Side-chain preferences of a nanobody modelled against a DUF5655 protein

The target is a bacterial DUF5655 domain-containing protein, and the binder is a nanobody (VHH). All structures and outcomes described here come from a prediction model rather than measurement, and real binding may differ.

Target sequence: MSGNGGATAEIESFIAEWAGDTEPMRQWFERFYLQLKELADVELQFAARPGVSYSMRPKHARQKDRDLFAIVDVIDDDPAARWLSVCFYEDMITDPDERGELIPGGLAGSDGYCFDMFEDDEKLAHYLMARIAEAAVSASR

Starting nanobody: QLQLVESGGGLVQAGGSMRLSCAASRNIVNYLVGWHRQAPGKQRELVAKIWKERITYADSVKGRFTISRDNTKNTVYLQMNSLKVEDTAVYYCAAFSHLEDGDYWGQGTQVTVSS

Modelled complex:
């Protein structure tokens, strides 16, 4: 198992301490984490902002100009009703089903796509897993 | 660098209505935007917040205030109806994005409700 060092212990502690351990958002966040953890040459960062967000940020070793290829966030402005926002640089993914929202200049001045998951939506979750894989391939070049 | 400018405050009689605007210097589609207020001698309190389709109101304003946004104008509104003297405060617009560190606040706009 390739360890993507850095923040894995911190992310796992956050998942374990997430109240409501059967919550769909917790389960999908964990699925995205496991996907990212298994990618070769990817390092994870984690930024905890209680009451705001918990941000999981992968970077591929080959990236020179950017510090991440995705942002996988738990939105925590209401801890009793957390939801997920997954964002990408616009040029690293495609959005064939038009599920995303374009965020002009919203990723450190670059255009991004954000995908919000407010409820248990398996189709959206698998769509996002495909987008994460696509972004990782883009980052590896 | 995100600038927020509130407008629309002023003097209004109890029972009246007023609309506040929070104009942002750039696109705010991916921001949680909230209105807060602070009356003299009191702590600042959340009044309403909006993120996409999710809206929350403080109990004291439910049914009287409505928050909305117009992303084409980069503006968030607070429609205040059935105003009461206890709604008198400086109203602040604040914006938070999970993509950025920190938060942004406007300068505030005074709302005074006379009996």
């Amino acid at each position: 198992m390739s360890g993507n060092g850095g923040a894995t212990a911190e992310i796992e502690s956050f998942i374990a301490e997430w109240a409501g351990d059967t919550e769909p958002m917790r389960q999908w966040f964990e699925r995205f984490y496991l996907q990212l953890k298994e990618l070769a040459d990817v390092e994870l960062q984690f930024a905890a902002r209680p009451g705001v967000s918990y941000s999981m940020r992968p970077k591929h070793a080959r990236q020179k100009d950017r510090d991440l290829f995705a942002i996988v966030d738990v939105i925590d402005d209401d801890p009793a009703a957390r939801w997920l926002s997954v964002c990408f640089y616009e040029d690293m993914i495609t959005d064939p089903d038009e599920r995303g929202e374009l965020i002009p200049g919203g990723l450190a001045g670059s255009d991004g796509y954000c995908f919000d998951m407010f409820e248990d939506d398996e189709k959206l979750a698998h769509y996002l897993m495909a987008r994460i894989a696509e972004a990782a391939v883009s980052a590896s070049r | 660098q995100l600038q927020l400018v509130e407008s629309g405050g002023g003097l209004v009689q109890a029972g009246g209505s007023m609309r506040l605007s929070c104009a942002a210097s750039r696109n705010i589609v991916n921001y949680l935007v909230g209105w807060h207020r602070q009356a003299p001698g009191k702590q600042r309190e959340l009044v309403a917040k909006i993120w996409k389709e999710r809206i929350t109101y403080a109990d004291s304003v439910k049914g009287r205030f409505t928050i909305s946004r117009d992303n084409t104008k980069n503006t968030v509104y607070l429609q205040m109806n059935s105003l009461k003297v206890e709604d008198t405060a400086v109203y602040y617009c604040a914006a938070f994005s999970h993509l950025e560190d920190g938060d942004y606040w406007g300068q505030g706009t005074q709302v005074t409700v006379s009996s």

Residues are numbered sequentially along each chain, not by an antibody scheme. The site lies mostly on the target's strands, with some adjoining loops. It combines hydrophobic residues (V52, I71, I75, W83, F118) with acidic ones (D73, D77, E101, D116) and the basic R49 and R57. The nanobody approaches it with its binding loops, CDR1, CDR2 and CDR3. Each mutant is made from, and compared with, the best design so far, called the parent.

1. With T56->I in CDR2 and E100->D in CDR3, predicted binding is stronger. T56 has no steady contact, whereas I56 grazes target D77 and D78. Position 100 keeps its backbone hydrogen bond to target R49. Elsewhere, salt bridges appear from binder R54 to target D77 and from binder D103 to target R49. These may explain the gain, though neither swap can be credited alone. Both pass into the new parent.

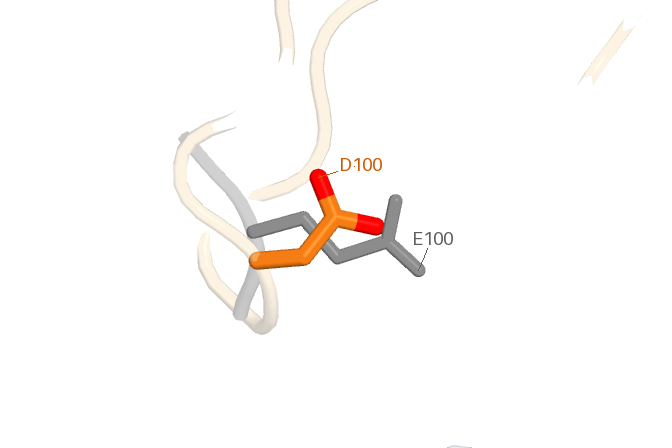
The E100->D swap, with the old side chain gray and the new one orange; target residues, blue in the close-ups, are too distant to appear here. Here and below, any dashes link polar atoms that lie close in one sampled model; only those that persist from model to model count as bonds in the text.

2. Combining K52->S in CDR2 with D101->E in CDR3 is predicted to be severely damaging. K52 forms salt bridges with target E101 and D116 and lies against W83 and F118, while the short, uncharged serine only brushes F118. Binder position 101 loses its salt bridge to target R57 and is left just touching R49. Lost charge pairing is a plausible cause, but this mutant cannot separate the swaps.

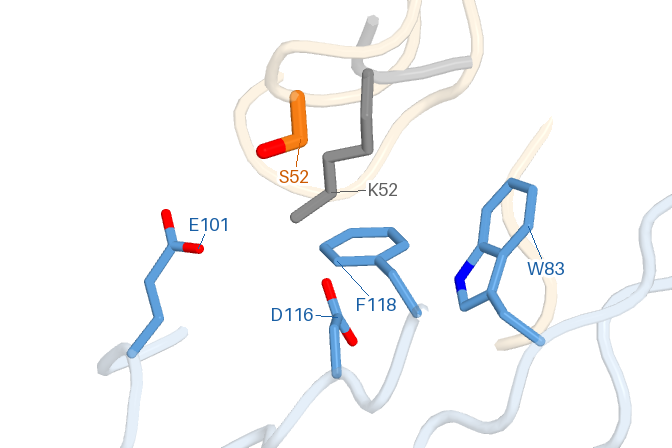
K52->S, shown with target W83, E101, D116 and F118.

3. The CDR2 mutant R54->Y ranks far lower than the parent. Arginine pairs with target D77, hydrogen-bonds to the backbone of A81 and rests against W83 and F118. Tyrosine retains only the F118 contact. A neutral ring appears to be a poor substitute for a flexible chain with a charged tip where acidic and aromatic groups sit together.

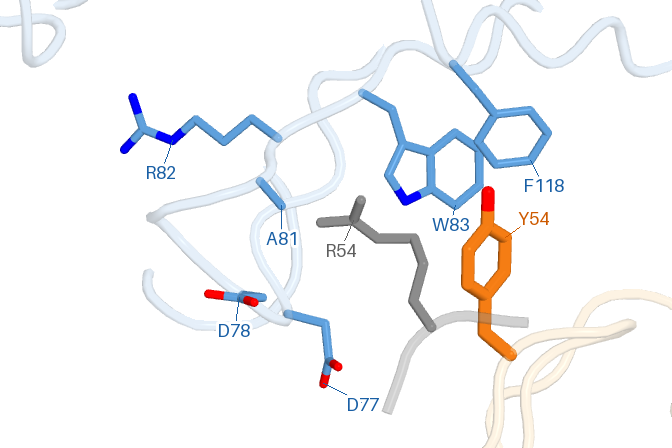
R54->Y beside target D77, A81, W83 and F118.

4. Together, K49->H in CDR2 and L99->P in CDR3 come out far behind in the prediction. Histidine loses the lysine's hydrogen bond to the backbone of target D77 and only skims G51 and D77. Proline keeps the leucine's contacts with target I71, C87 and C114 and adds G106 and L107. Histidine's shorter reach or proline's constraint on the backbone could be responsible, but neither is tested alone.

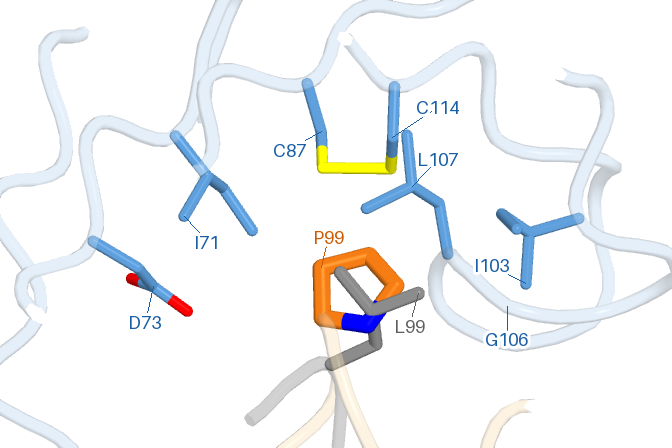
L99->P among target I71, C87, G106, L107 and C114.

5. Swapping W51->Y in CDR2 makes predicted binding weaker. Tryptophan contacts target I75 and W83; tyrosine keeps W83, exchanges I75 for F118 and hydrogen-bonds to D116. Around target D77, binder R54 loses its salt bridge and K49 trades a hydrogen bond for a salt bridge. The new polar contact apparently does not offset the rearrangement of its neighbours.

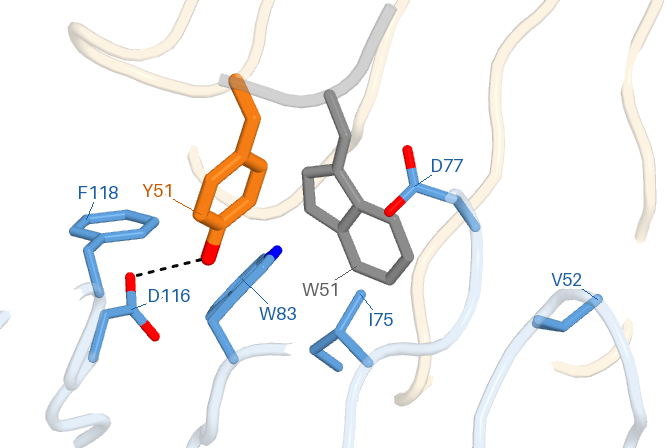
W51->Y with target I75, W83, D116 and F118.

6. For R54->N in CDR2, predicted binding is much weaker. Asparagine hydrogen-bonds to target D77, but the salt bridge, the bond to A81 and the packing with W83 and F118 are gone. Binder H98 also loses its bond to target S85. Read alongside tyrosine, this suggests that the position needs arginine's combination of charge and length.

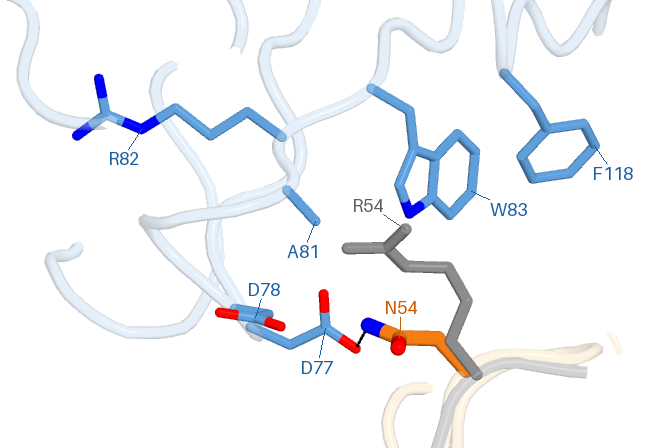
R54->N near target D77, A81, W83 and F118.

7. The CDR3 mutant F96->Y ranks lower. Either ring sits against target V52, so the added hydroxyl brings no new partner. Meanwhile, binder W51 loses contact with target I75, and binder L99 with target C114. The larger, more polar side chain may be hard to accommodate without shifting the loops.

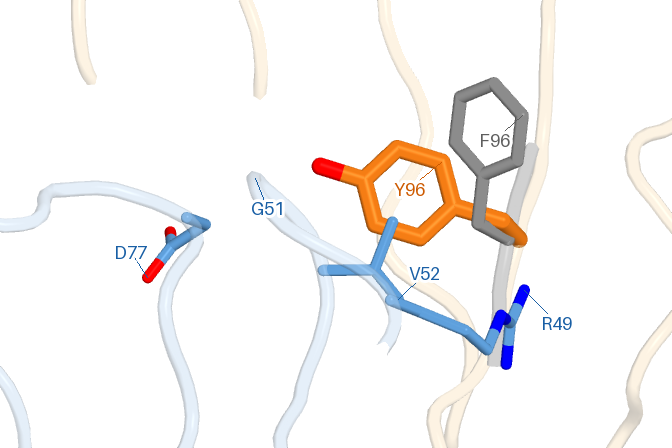
F96->Y alongside target R49, G51, V52 and D77.

8. S97->F, in CDR3, is predicted to be damaging. The backbone hydrogen bond to target R49 survives, and the ring adds contacts with target I103 and G106, while binder K52 parts from target F118. The extra bulk may alter how the nanobody sits, at a cost that the added packing does not repay.

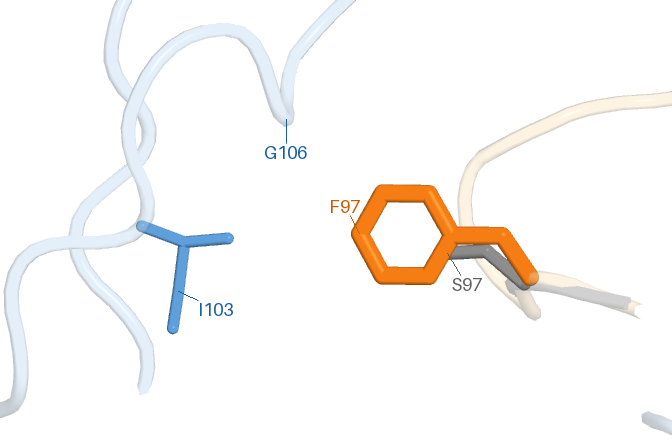
S97->F next to target I103 and G106.

9. V29->A, in CDR1, is predicted to be tolerated, ranking about level with the parent. Valine only grazes target E101, and alanine has no consistent contact. This peripheral side chain seems to contribute little, and the parent keeps V29.

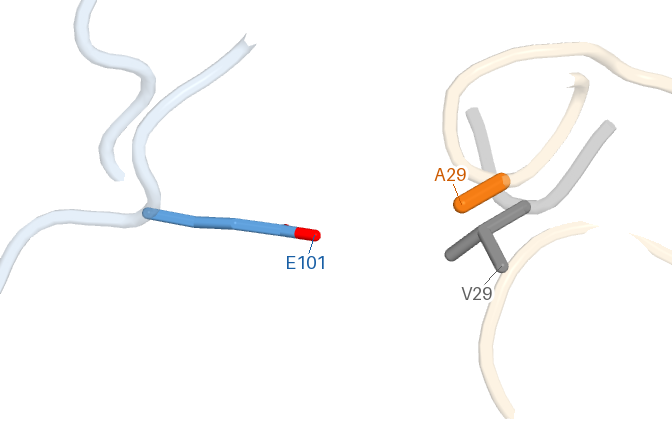
V29->A with target E101.

10. The CDR3 pair H98->F and D103->Y ranks far lower. In the parent, H98 hydrogen-bonds to target D73 and S85 and lies against D73 and I75, while D103 forms a salt bridge with target R49. The mutant cannot be placed on the target reliably, so its contacts are unknown. Phenylalanine lacks histidine's hydrogen-bonding groups and tyrosine lacks aspartate's charge, and either loss could matter.

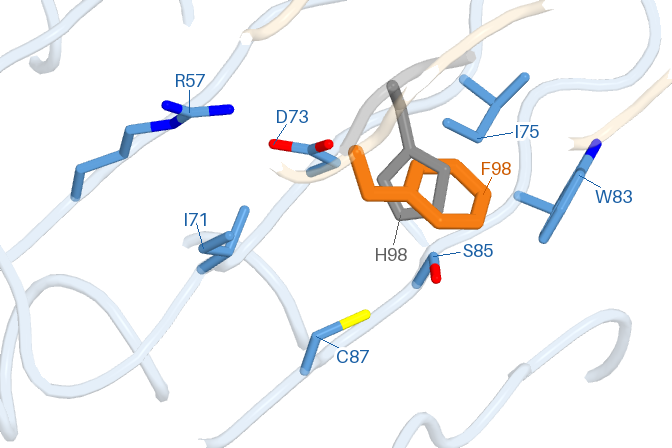
H98->F with target D73, I75, S85 and their neighbours.

11. On its own, D101->E in CDR3 comes out far behind in the prediction. Both acids form a salt bridge with target R57, and the only contact lost is between binder K52 and target F118, so the contacts do not explain so large a drop. Because this swap is so costly alone, mutant 2 does not establish how much K52 matters.

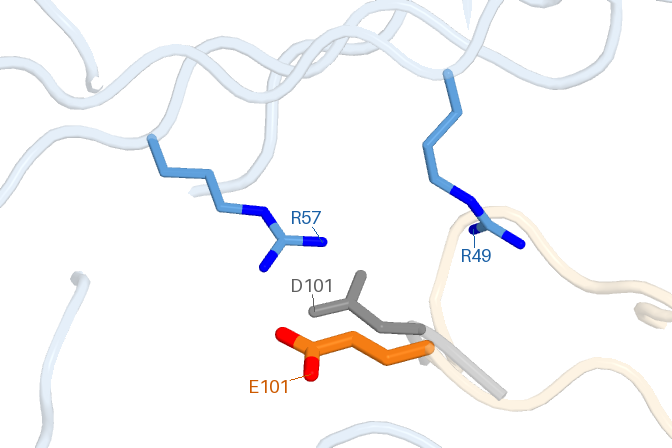
D101->E beside target R49 and R57.

12. Predicted binding is much weaker with H98->M in CDR3. Methionine touches target V52 and I75 but cannot reproduce histidine's hydrogen bonds to D73 and S85. This single swap suggests that these polar target residues need a hydrogen-bonding partner, which also fits the result for the phenylalanine-containing mutant.

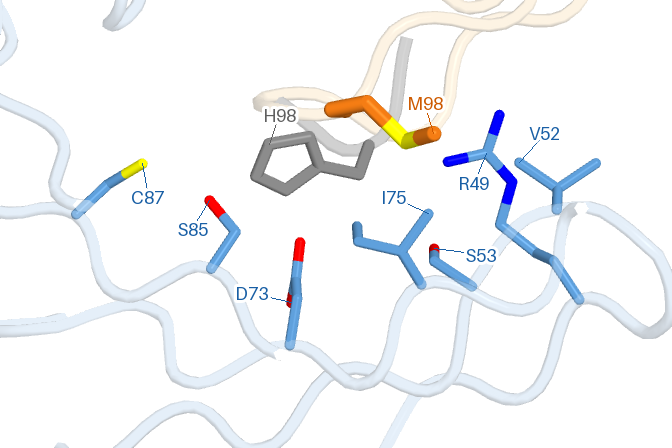
H98->M among target V52, D73, I75 and S85.

13. The CDR1 swap L32->I ranks lower. Both isomers contact target D77, but binder W51, K52 and F96 lose their contacts with target I75, F118 and V52, respectively. Isoleucine branches closer to the backbone, and that difference in shape may displace the adjacent loops.

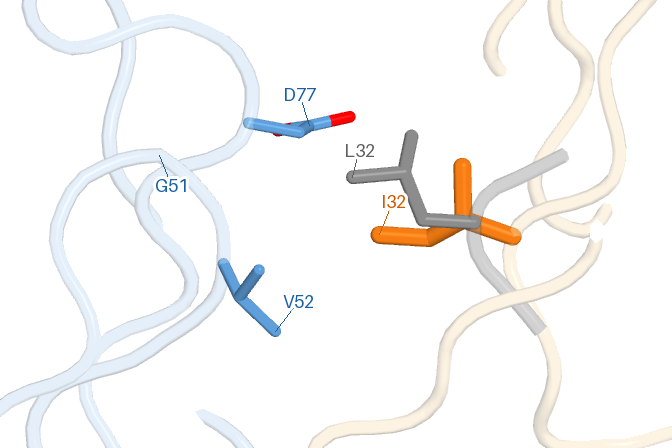
L32->I near target G51, V52 and D77.

14. S97->L in CDR3 is predicted to be severely damaging. Leucine keeps the backbone bond to target R49 and reaches G105 and G106, but binder K52 loses its salt bridge to target E101 and its contact with F118. With phenylalanine also behind, large hydrophobic residues seem unsuited to this position, although size alone would not explain why leucine fares worse.

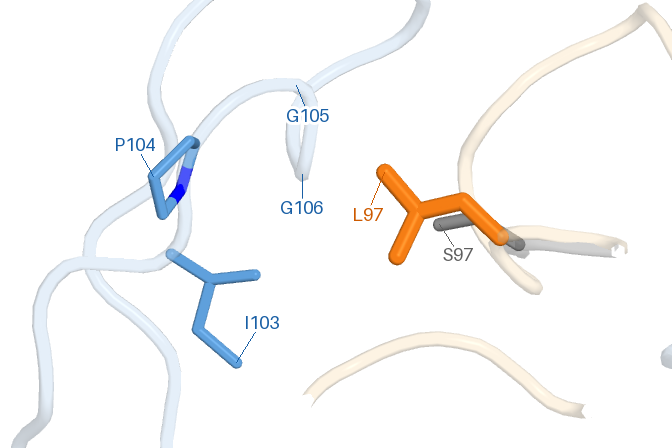
S97->L alongside target I103, P104, G105 and G106.

15. With G102->D in CDR3, the mutant comes out behind in the prediction. Like glycine, aspartate only brushes target R49, and no salt bridge forms. Binder W51, K52 and L99 lose packing with target I75, F118 and C114, respectively. Glycine may allow a loop shape that aspartate disfavours.

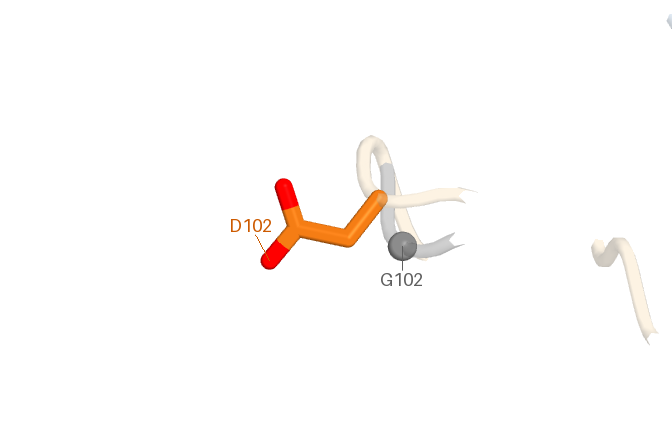
G102->D, with no target residue near enough to draw.

16. F96->V in CDR3 leaves predicted binding essentially unchanged, and the parent is retained. Contact with target V52 becomes marginal, binder K49 replaces R54 as the salt-bridge partner of target D77, and binder K52 and L99 lose some packing. The aromatic ring therefore appears dispensable. Similar packing losses accompany several weaker mutants, so they are unlikely to explain those results alone.

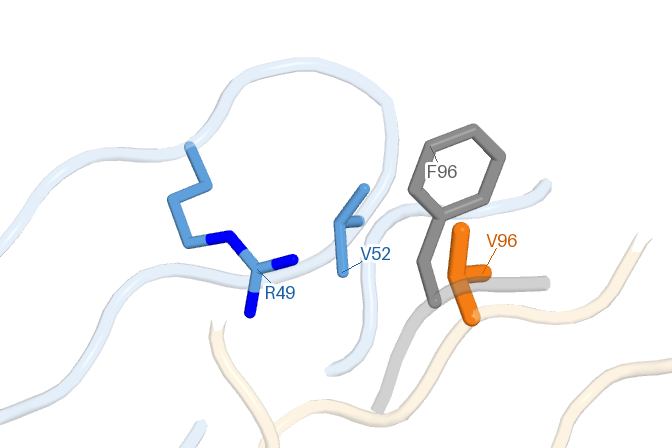
F96->V with target R49 and V52.

17. The CDR2 mutant W51->L ranks higher and becomes the parent. Leucine stays against target W83 but gives up I75, and binder H98 loses its hydrogen bond to target S85, so the contacts do not account for the gain. Since tyrosine ranks below tryptophan, a compact aliphatic side chain may simply fit here better than either aromatic one.

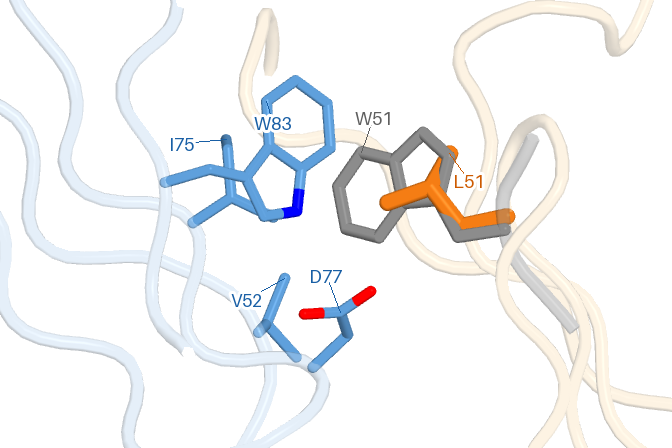
W51->L beside target V52, I75, D77 and W83.

18. F96->A in CDR3, made on the parent carrying L51, comes out ahead in the prediction and is kept. Alanine still contacts target V52, and binder H98 regains its bond to target S85. Less bulk may let the loop settle more favourably. That fits tyrosine ranking lower and valine level, although both are tested with W51 still present.

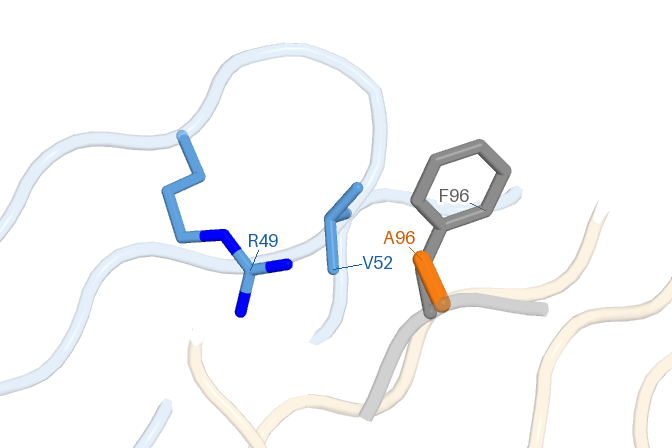
F96->A next to target R49 and V52.

The best design of the series carries W51->L, T56->I, F96->A and E100->D. It ranks far higher than the starting nanobody, and its interface is predicted with confidence.

Final nanobody: QLQLVESGGGLVQAGGSMRLSCAASRNIVNYLVGWHRQAPGKQRELVAKILKERIIYADSVKGRFTISRDNTKNTVYLQMNSLKVEDTAVYYCAAASHLDDGDYWGQGTQVTVSS

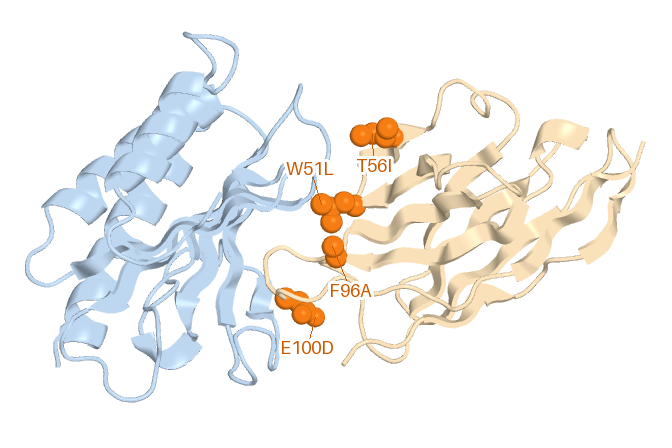
The whole final complex, with the target pale blue, the binder pale orange and the side chains that differ from the start as orange spheres.

The predictions favour a binder whose interface is carried by CDR2 and CDR3. In CDR2, long basic side chains match the target's mixed acidic and aromatic surface. The clearest case is binder R54, which spans target D77, A81, W83 and F118. Binder K52 pairs with target E101 and D116, and K49 bonds to the backbone of target D77, though neither lysine is tested alone. Leucine is preferred at binder position 51, against target W83, and at CDR1 position 32, against target D77.

In CDR3, the predictions favour H98 as the partner of target D73 and S85, and aspartate specifically at 101, opposite target R57. Target R49 is held by the loop's backbone and by binder D103, while binder L99 covers target C87. Small residues do best at binder positions 96, 97 and 102: alanine, serine and glycine, respectively. I56 and D100 are supported only as a pair.

The swaps to avoid are those that add bulk at these small positions, lengthen D101, remove the charge and reach of R54, or replace H98 with a hydrophobic residue. Even a conservative swap, or one that adds contacts, can weaken predicted binding at this site.